Designing a minibinder for a Pseudomonas fimbrial assembly protein

The target was a fimbrial assembly protein from Pseudomonas, possibly a single domain of it.

Target sequence: MIKHCAAVALTVMTVLTGSLTWAAREEHTFEVSVAIPTLAFYVIPAESDWIHRPQRLNWNLSNSTLSSVRKNFDVRHDTSAIEARLEAAPFLSNGTPGDDIALRVSFNGVELSPDIAPRQVLSAQDAAVGKRVMLQIEPVKPDGGYRPGDYSGNVLLLFSARAPGE

Starting binder sequence: QKEKEKIKKKEKKSLKKIAKRLDKELKKDPDKQYFVLSPFFEQSKKGGRSKYYLYLFFFSKKNGKNLQKILKEFLSLF

A model of the two together, with the target as the first chain:
């Protein structure tokens, strides 16, 4: 058997996680990434079971509104404040331009934006203790109300901190 | 189904762009650390989805060469 056989390649793929997803199916790929936070800095879901399900904004027929998503995260950094921004303005699309549903994203009560300058979401003091905080994603009702269709989209959040100076 | 595949391809493309940018930023400022979180949201009238999309990746100069390598290889499986 050659030393660089399939077993060796599999071992390399599992070095960081031990339970590396082979991601042949998208639905399992991303749980491995959640399993590799560092002890020094992490932003991880507090309740892991929701990451196995589609996240849906529920339609409320009684008042023609779309509900928000609220999910808890455990957040910690040994020494730094934690900042956050959005990579781009978040929205849901049904494929028709003009029907987009803008999203408002808040983390720990701080509304995030795609501005290059990130906003502080957790002080260094609170981050050093560690805190469970809420991610909230709210639809912004479009002018003229919601249009029919199947909507989807993603939110890209970028959290940043600074390693210890030592 | 065909529309879902386009959205997944677009998301993979966006994550590759972010990874490249963060790699450049870590070379300029090696003390920075990042988490990228990308929840994917779908609204469907048909109900019943079995797929979950949550990207959570860590980038750091100290730990980042291993994680960036694994992220890069992971994205190549898409």
């Amino acid at each position: 058997m050659i030393k660089h056989c399939a077993a060796v390649a599999l071992t390399v793929m599992t070095v960081l996680t031990g339970s590396l997803t082979w991601a042949a199916r998208e639905e399992h790929t991303f749980e491995v990434s959640v399993a590799i936070p560092t002890l020094a800095f992490y932003v991880i879901p507090a309740e892991s079971d929701w990451i196995h399900r589609p996240q849906r904004l529920n339609w409320n027929l009684s008042n023609s509104t779309l509900s928000s998503v609220r999910k808890n995260f455990d957040v910690r950094h040994d020494t730094s404040a934690i900042e956050a921004r959005l990579e781009a303005a978040p929205f849901l699309s049904n494929g028709t331009p003009g029907d987009d549903i803008a999203l408002r994203v808040s983390f720990n009560g701080v509304e995030l934006s795609p501005d290059i300058a990130p906003r502080q979401v957790l002080s260094a003091q609170d981050a050093a203790v560690g805190k469970r905080v809420m991610l909230q994603i709210e639809p912004v009702k479009p002018d003229g109300g919601y249009r029919p269709g199947d909507y989807s989209g993603n939110v890209l959040l970028l959290f940043s901190a600074r390693a210890p100076g030592e | 189904q065909k529309e879902k595949e386009k959205i997944k391809k677009k998301e993979k493309k966006s994550l590759k762009k972010i990874a490249k940018r963060l790699d450049k930023e870590l070379k300029k400022d090696p003390d920075k650390q990042y988490f990228v979180l990308s929840p994917f949201f779908e609204q469907s009238k048909k109900g019943g989805r079995s797929k979950y999309y949550l990207y959570l990746f860590f980038f750091s100069k100290k730990n980042g060469k291993n994680l960036q390598k694994i992220l890069k290889e992971f994205l190549s499986l898409f």

All structures and binding effects described here were predicted by computation, not measured.

1. The binder changes D31G and P39L increased predicted affinity and were carried forward. Loop position 31 kept its backbone hydrogen bond to target A163. In the binder's first strand, L39 kept its backbone bond to target V155 but lost proline's side-chain contacts with V155 and L157. Binder F41 newly reached target L92. Leucine may suit a strand better than proline, but the contacts did not clearly explain the gain.

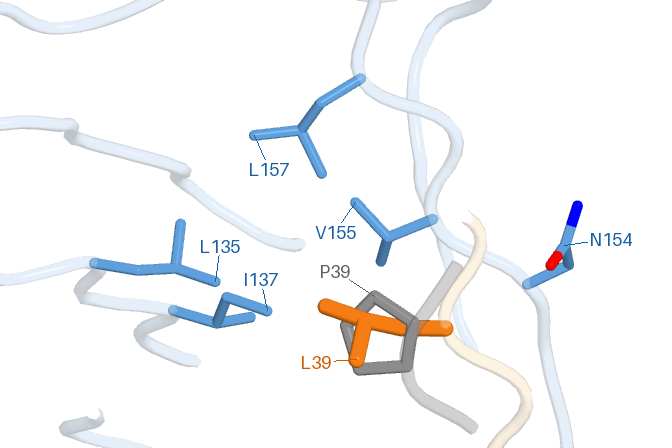
P39L near target V155 and L157, with the old side chain gray, the new one orange and target residues blue. Only one of the repeated predictions is pictured each time, with dashes for its possible hydrogen bonds; the discussion ignores those that don't recur across predictions.

2. With Y53Q and F78Y, predicted binding was about unchanged, and the best design so far stayed in place. Y53, in the second strand, had touched and hydrogen-bonded to target A23, whereas glutamine found no lasting partner. That contact seemed dispensable. Neither residue at position 78 engaged the target.

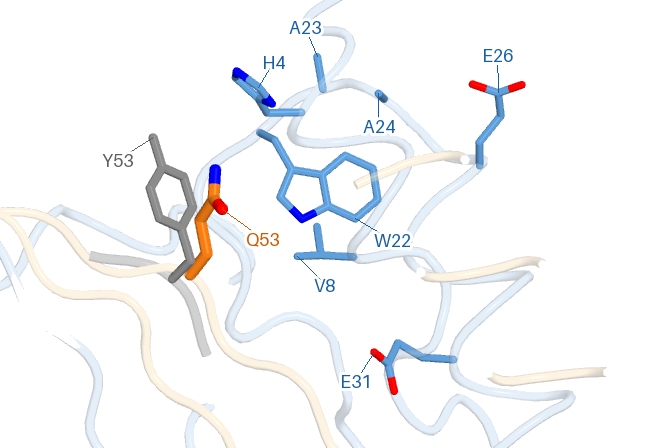
Y53Q near target W22, A23 and A24.

3. A variant with D29N, Q33R, F35H and F78Y came out far behind in the prediction. Neutralizing binder D29 removed a salt bridge to target R162. In the first strand, R33 lost glutamine's hydrogen bond to target H77. H35 kept the old contacts and added a hydrogen bond, but put a polar ring among the target's F41, Y42, V43 and F159. Any of these could have contributed.

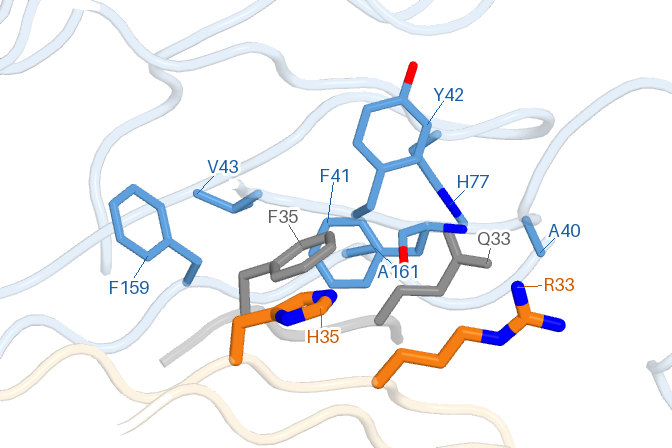
F35H and Q33R near target F41, V43, H77 and F159.

4. Q43L with L56V gave a better predicted binder, which became the best design so far. At the end of the first strand, L43 kept glutamine's contacts with target Y151 and added W59 and L92, nonpolar neighbors that plausibly preferred a hydrocarbon side chain to an amide. V56 touched target P45 just as leucine had. As the binder shifted, its L39 also reached target L135 and I137.

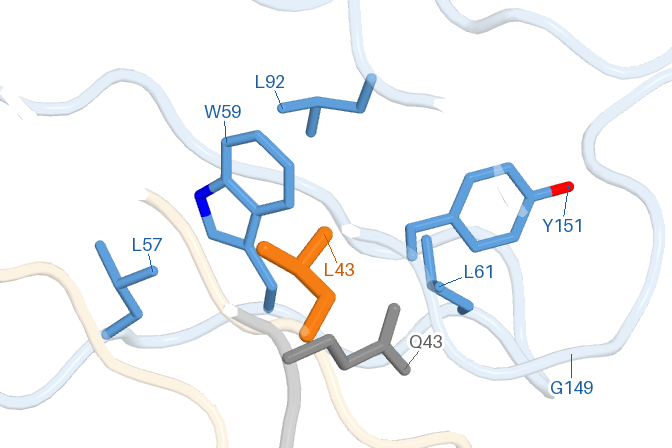
Q43L near target W59, L92 and Y151.

5. By the model, the variant carrying R21S, G31H, F35L and L43F was less likely to bind. Serine in the first helix gave up the salt bridge from binder R21 to target E87, and the smaller L35 lost side-chain contact with target F159. F43 kept leucine's partners, while H31 added target E166. The losses at 21 and 35 were plausible causes, though neither was isolated.

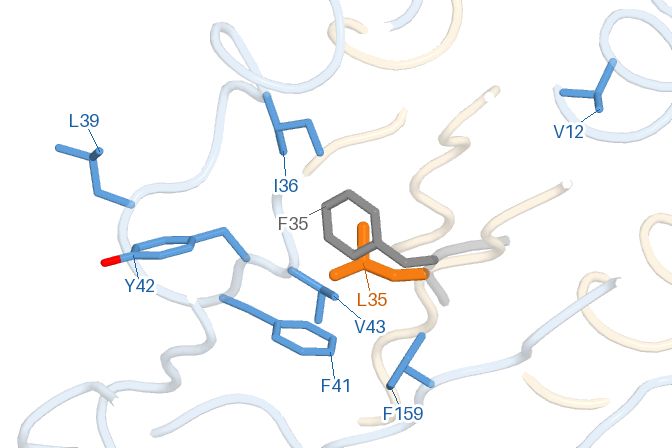
F35L near target F41, Y42, V43 and F159.

6. Predicted affinity decreased with Q33E and L54S. E33 still bonded to target H77 but lost the hydrogen bond to the target's A163 backbone, perhaps because glutamate lacks glutamine's amide donor. In the second strand, L54 had rested against target W50 and F73. The small, polar serine left both rings and touched only target I51.

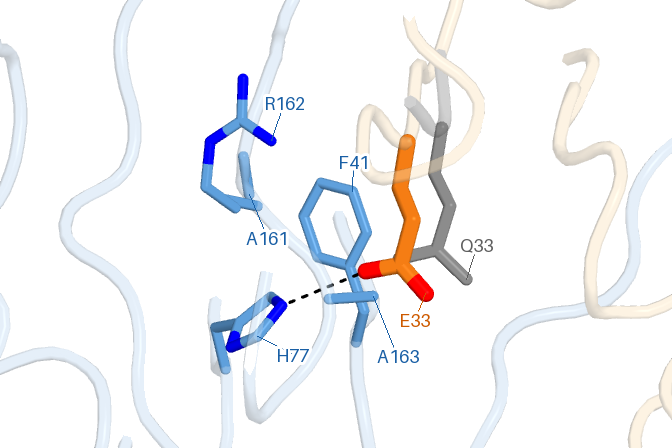
Q33E near target H77, A161 and A163.

7. Q33T and K65Q together made a poorer predicted binder. T33 retained contact with target F41 but lost every hydrogen bond glutamine had made, including the backbone pairing with target A161. K65, in the second helix, had only grazed the target, so the shorter side chain at 33 was the likelier cause.

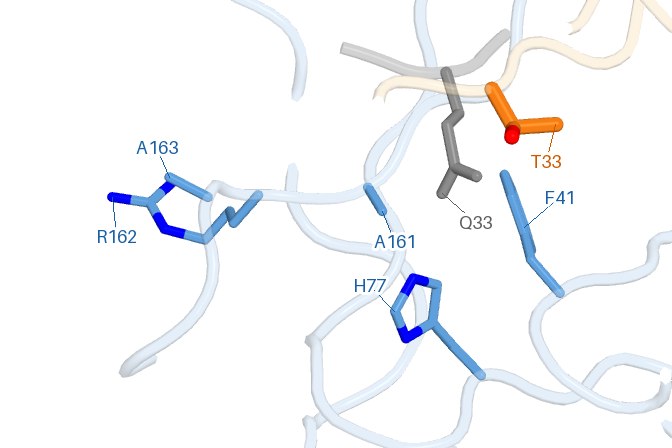
Q33T near target F41, H77 and A161.

8. E3V and K46E left the prediction essentially level and were not kept. Position 3 in the first helix and position 46 in a loop had no stable target contact before or after, which probably explained why even a charge reversal was tolerated.

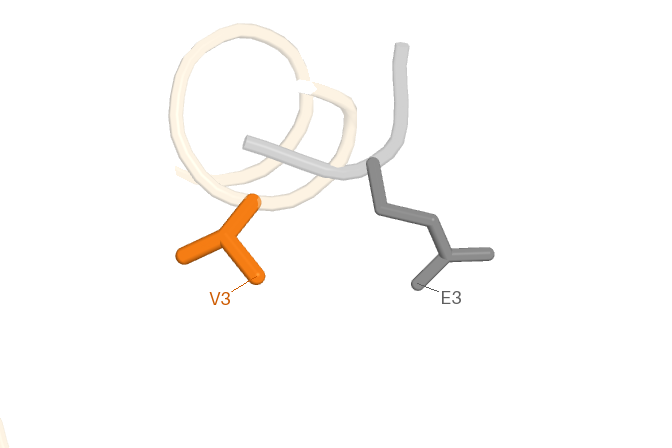
E3V, with the old binder overlaid on the new pose and no target residue close enough to show.

9. The variant with S14L and F58V fell behind in the prediction. L14, in the first helix, settled against target L156, which serine had only brushed. In the second strand, however, V58 lost phenylalanine's contact with target F41, and binder Y52 lost its backbone bond to target Q55. Loosening this strand may have outweighed the new helix contact.

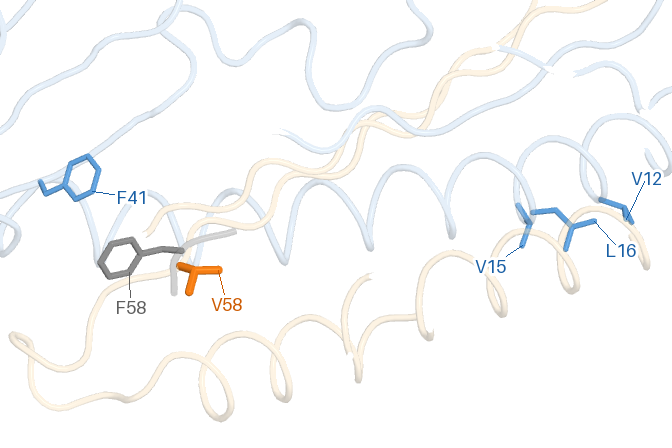
F58V near target V12, L16 and F41.

10. Combining F35M, F40Y, K51E and K62L lowered predicted affinity. M35 lost contact with target Y42, suggesting that a flexible chain filled this site less well than a ring. Y40 traded target N154 for S152 and G153, E51 largely withdrew from target P54, and position 62 stayed out of contact. The separate effects could not be untangled.

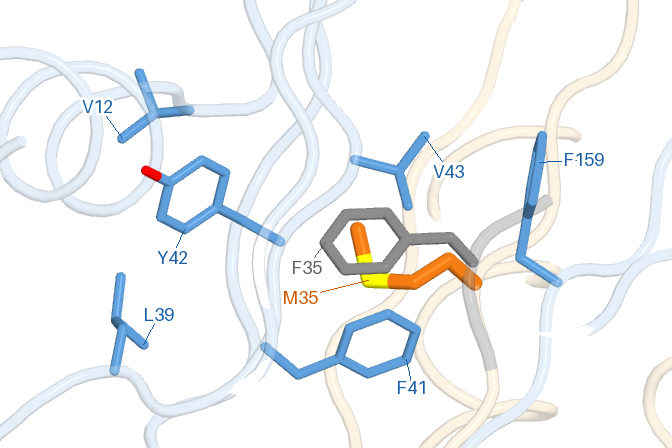
F35M near target F41, Y42, V43 and F159.

11. S14T with Q33Y was less likely to bind, according to the model. Position 14 remained at the margin of the interface. Y33 lay against target F41, H77 and A163, but without glutamine's hydrogen bonds to the latter two. Aromatic bulk apparently did not replace those polar interactions.

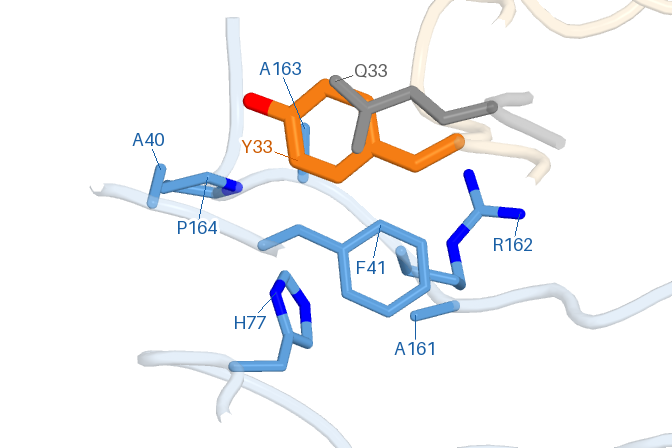
Q33Y near target F41, H77 and A163.

12. Q33W, L37K, S38N and F74Q produced a far poorer predicted binder. The model could not place it reliably, so its contacts were unknown. Previously, binder L37 had sat among target F73, L157 and F159, where a lysine charge would probably be costly. The variant also replaced Q33 and S38, which had hydrogen-bonded to target H77 and N154, respectively. F74 had made no stable contact.

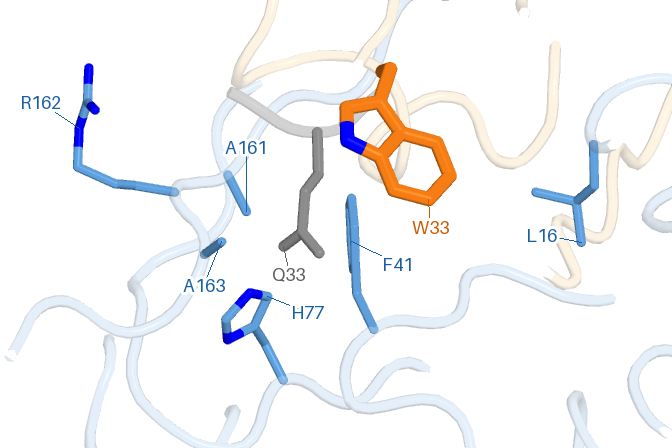
Q33W near target F41, H77 and A163, with the variant overlaid on the earlier design's pose.

13. Predicted affinity dropped with F41L and N63I. The binder's F41, in the first strand, had filled a hydrophobic site formed by target L57, V69, L92, I137 and V155. Leucine reached only L92, although the backbone bond to target G153 survived. Since loop position 63 touched the target in neither form, an underfilled site was the likely explanation.

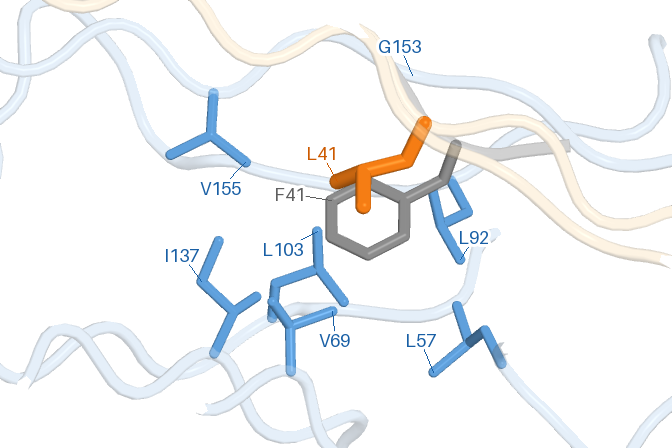
Binder F41L near target L57, V69, L92, I137 and V155.

14. A variant with I7N, G31K, F35Y and Y55D came out ahead in the prediction and became the best design so far. Y35 preserved phenylalanine's contacts, reached target P37 and hydrogen-bonded to the target's F41 backbone. H35 had made that bond too, so keeping a large aromatic ring may also have mattered. N7 and D55 formed hydrogen bonds to target S152 and H52, respectively, from previously unengaged positions, and K31 lay against target R162. No single change could be credited.

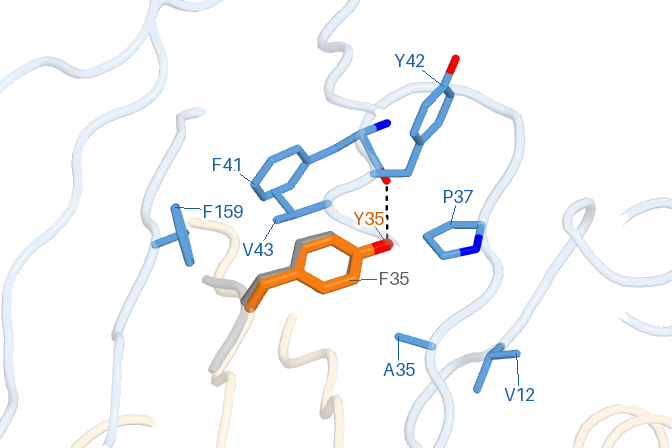
F35Y near target P37, F41, Y42 and F159.

15. F40M and L43E decreased predicted affinity. M40 kept contact with target N154 but lost G153. E43 left the target's W59, L66 and L92 and lost the backbone bond to target Y151. A carboxylate probably suited this nonpolar patch poorly, consistent with the earlier gain when leucine arrived.

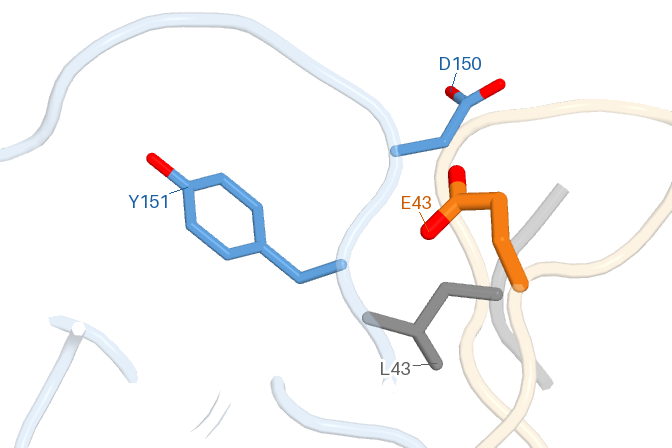
L43E near target D150 and Y151, with the old binder overlaid on the new pose.

16. With I18L and L37S, the design was much less likely to bind, by the model. S37 kept its backbone pairing with target L157 but lost V43, F73 and F159, probably leaving a hydrophobic site unfilled. In the first helix, L18 lost isoleucine's contact with target L156, and binder E3, N7 and E11 also shed contacts. Either change could have contributed.

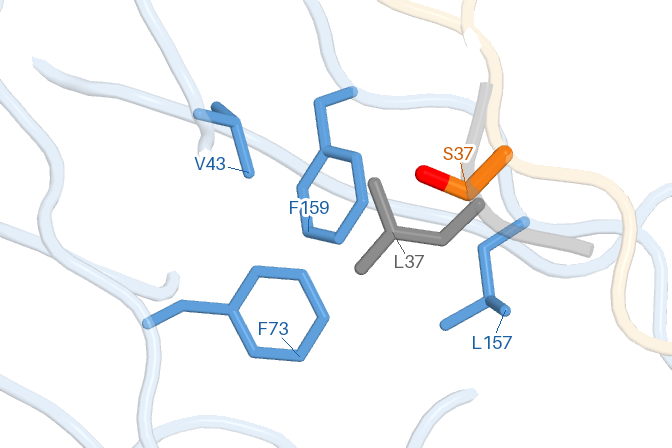
L37S near target V43, F73, L157 and F159.

The best design overall was variant 14, which came out far ahead of the start in the prediction and had a confidently modelled interface. Relative to the start, it carried I7N, D31K, F35Y, P39L, Q43L, Y55D and L56V.

Final binder sequence: QKEKEKNKKKEKKSLKKIAKRLDKELKKDPKKQYYVLSLFFELSKKGGRSKYYLDVFFFSKKNGKNLQKILKEFLSLF

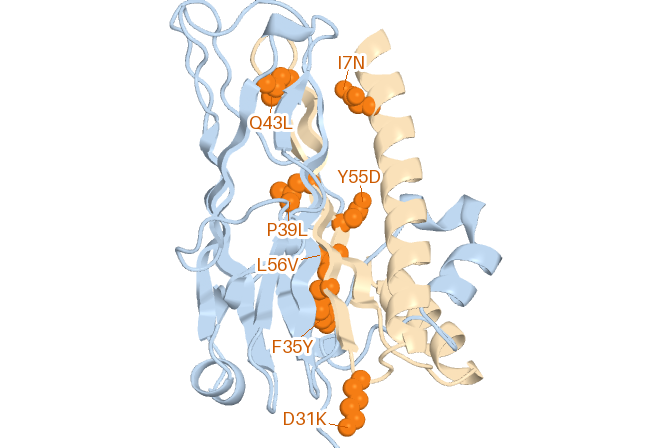
The final complex, with the target pale blue, the binder pale orange and side chains that differ from the start as orange spheres.

The predictions favored a binder whose first strand paired backbone to backbone with the target from Y151 to A161 and filled the hydrophobic sites alongside. On the binder, that meant tyrosine or phenylalanine at 35, phenylalanine at 41, and leucine at 37, 39 and 43. Position 33 favored glutamine, whose amide could bond to both target H77 and the A163 backbone.

Support appeared to come from binder I18, L54 and F58 against nonpolar target residues, from salt bridges joining binder R21 and D29 to target E87 and R162, and from polar N7 and D55 at the edges. These assignments were tentative, because changes always came in groups. The predictions argued against polar or charged side chains at 37 and 43, smaller ones at 35, 41, 54 and 58, and every replacement tried for Q33.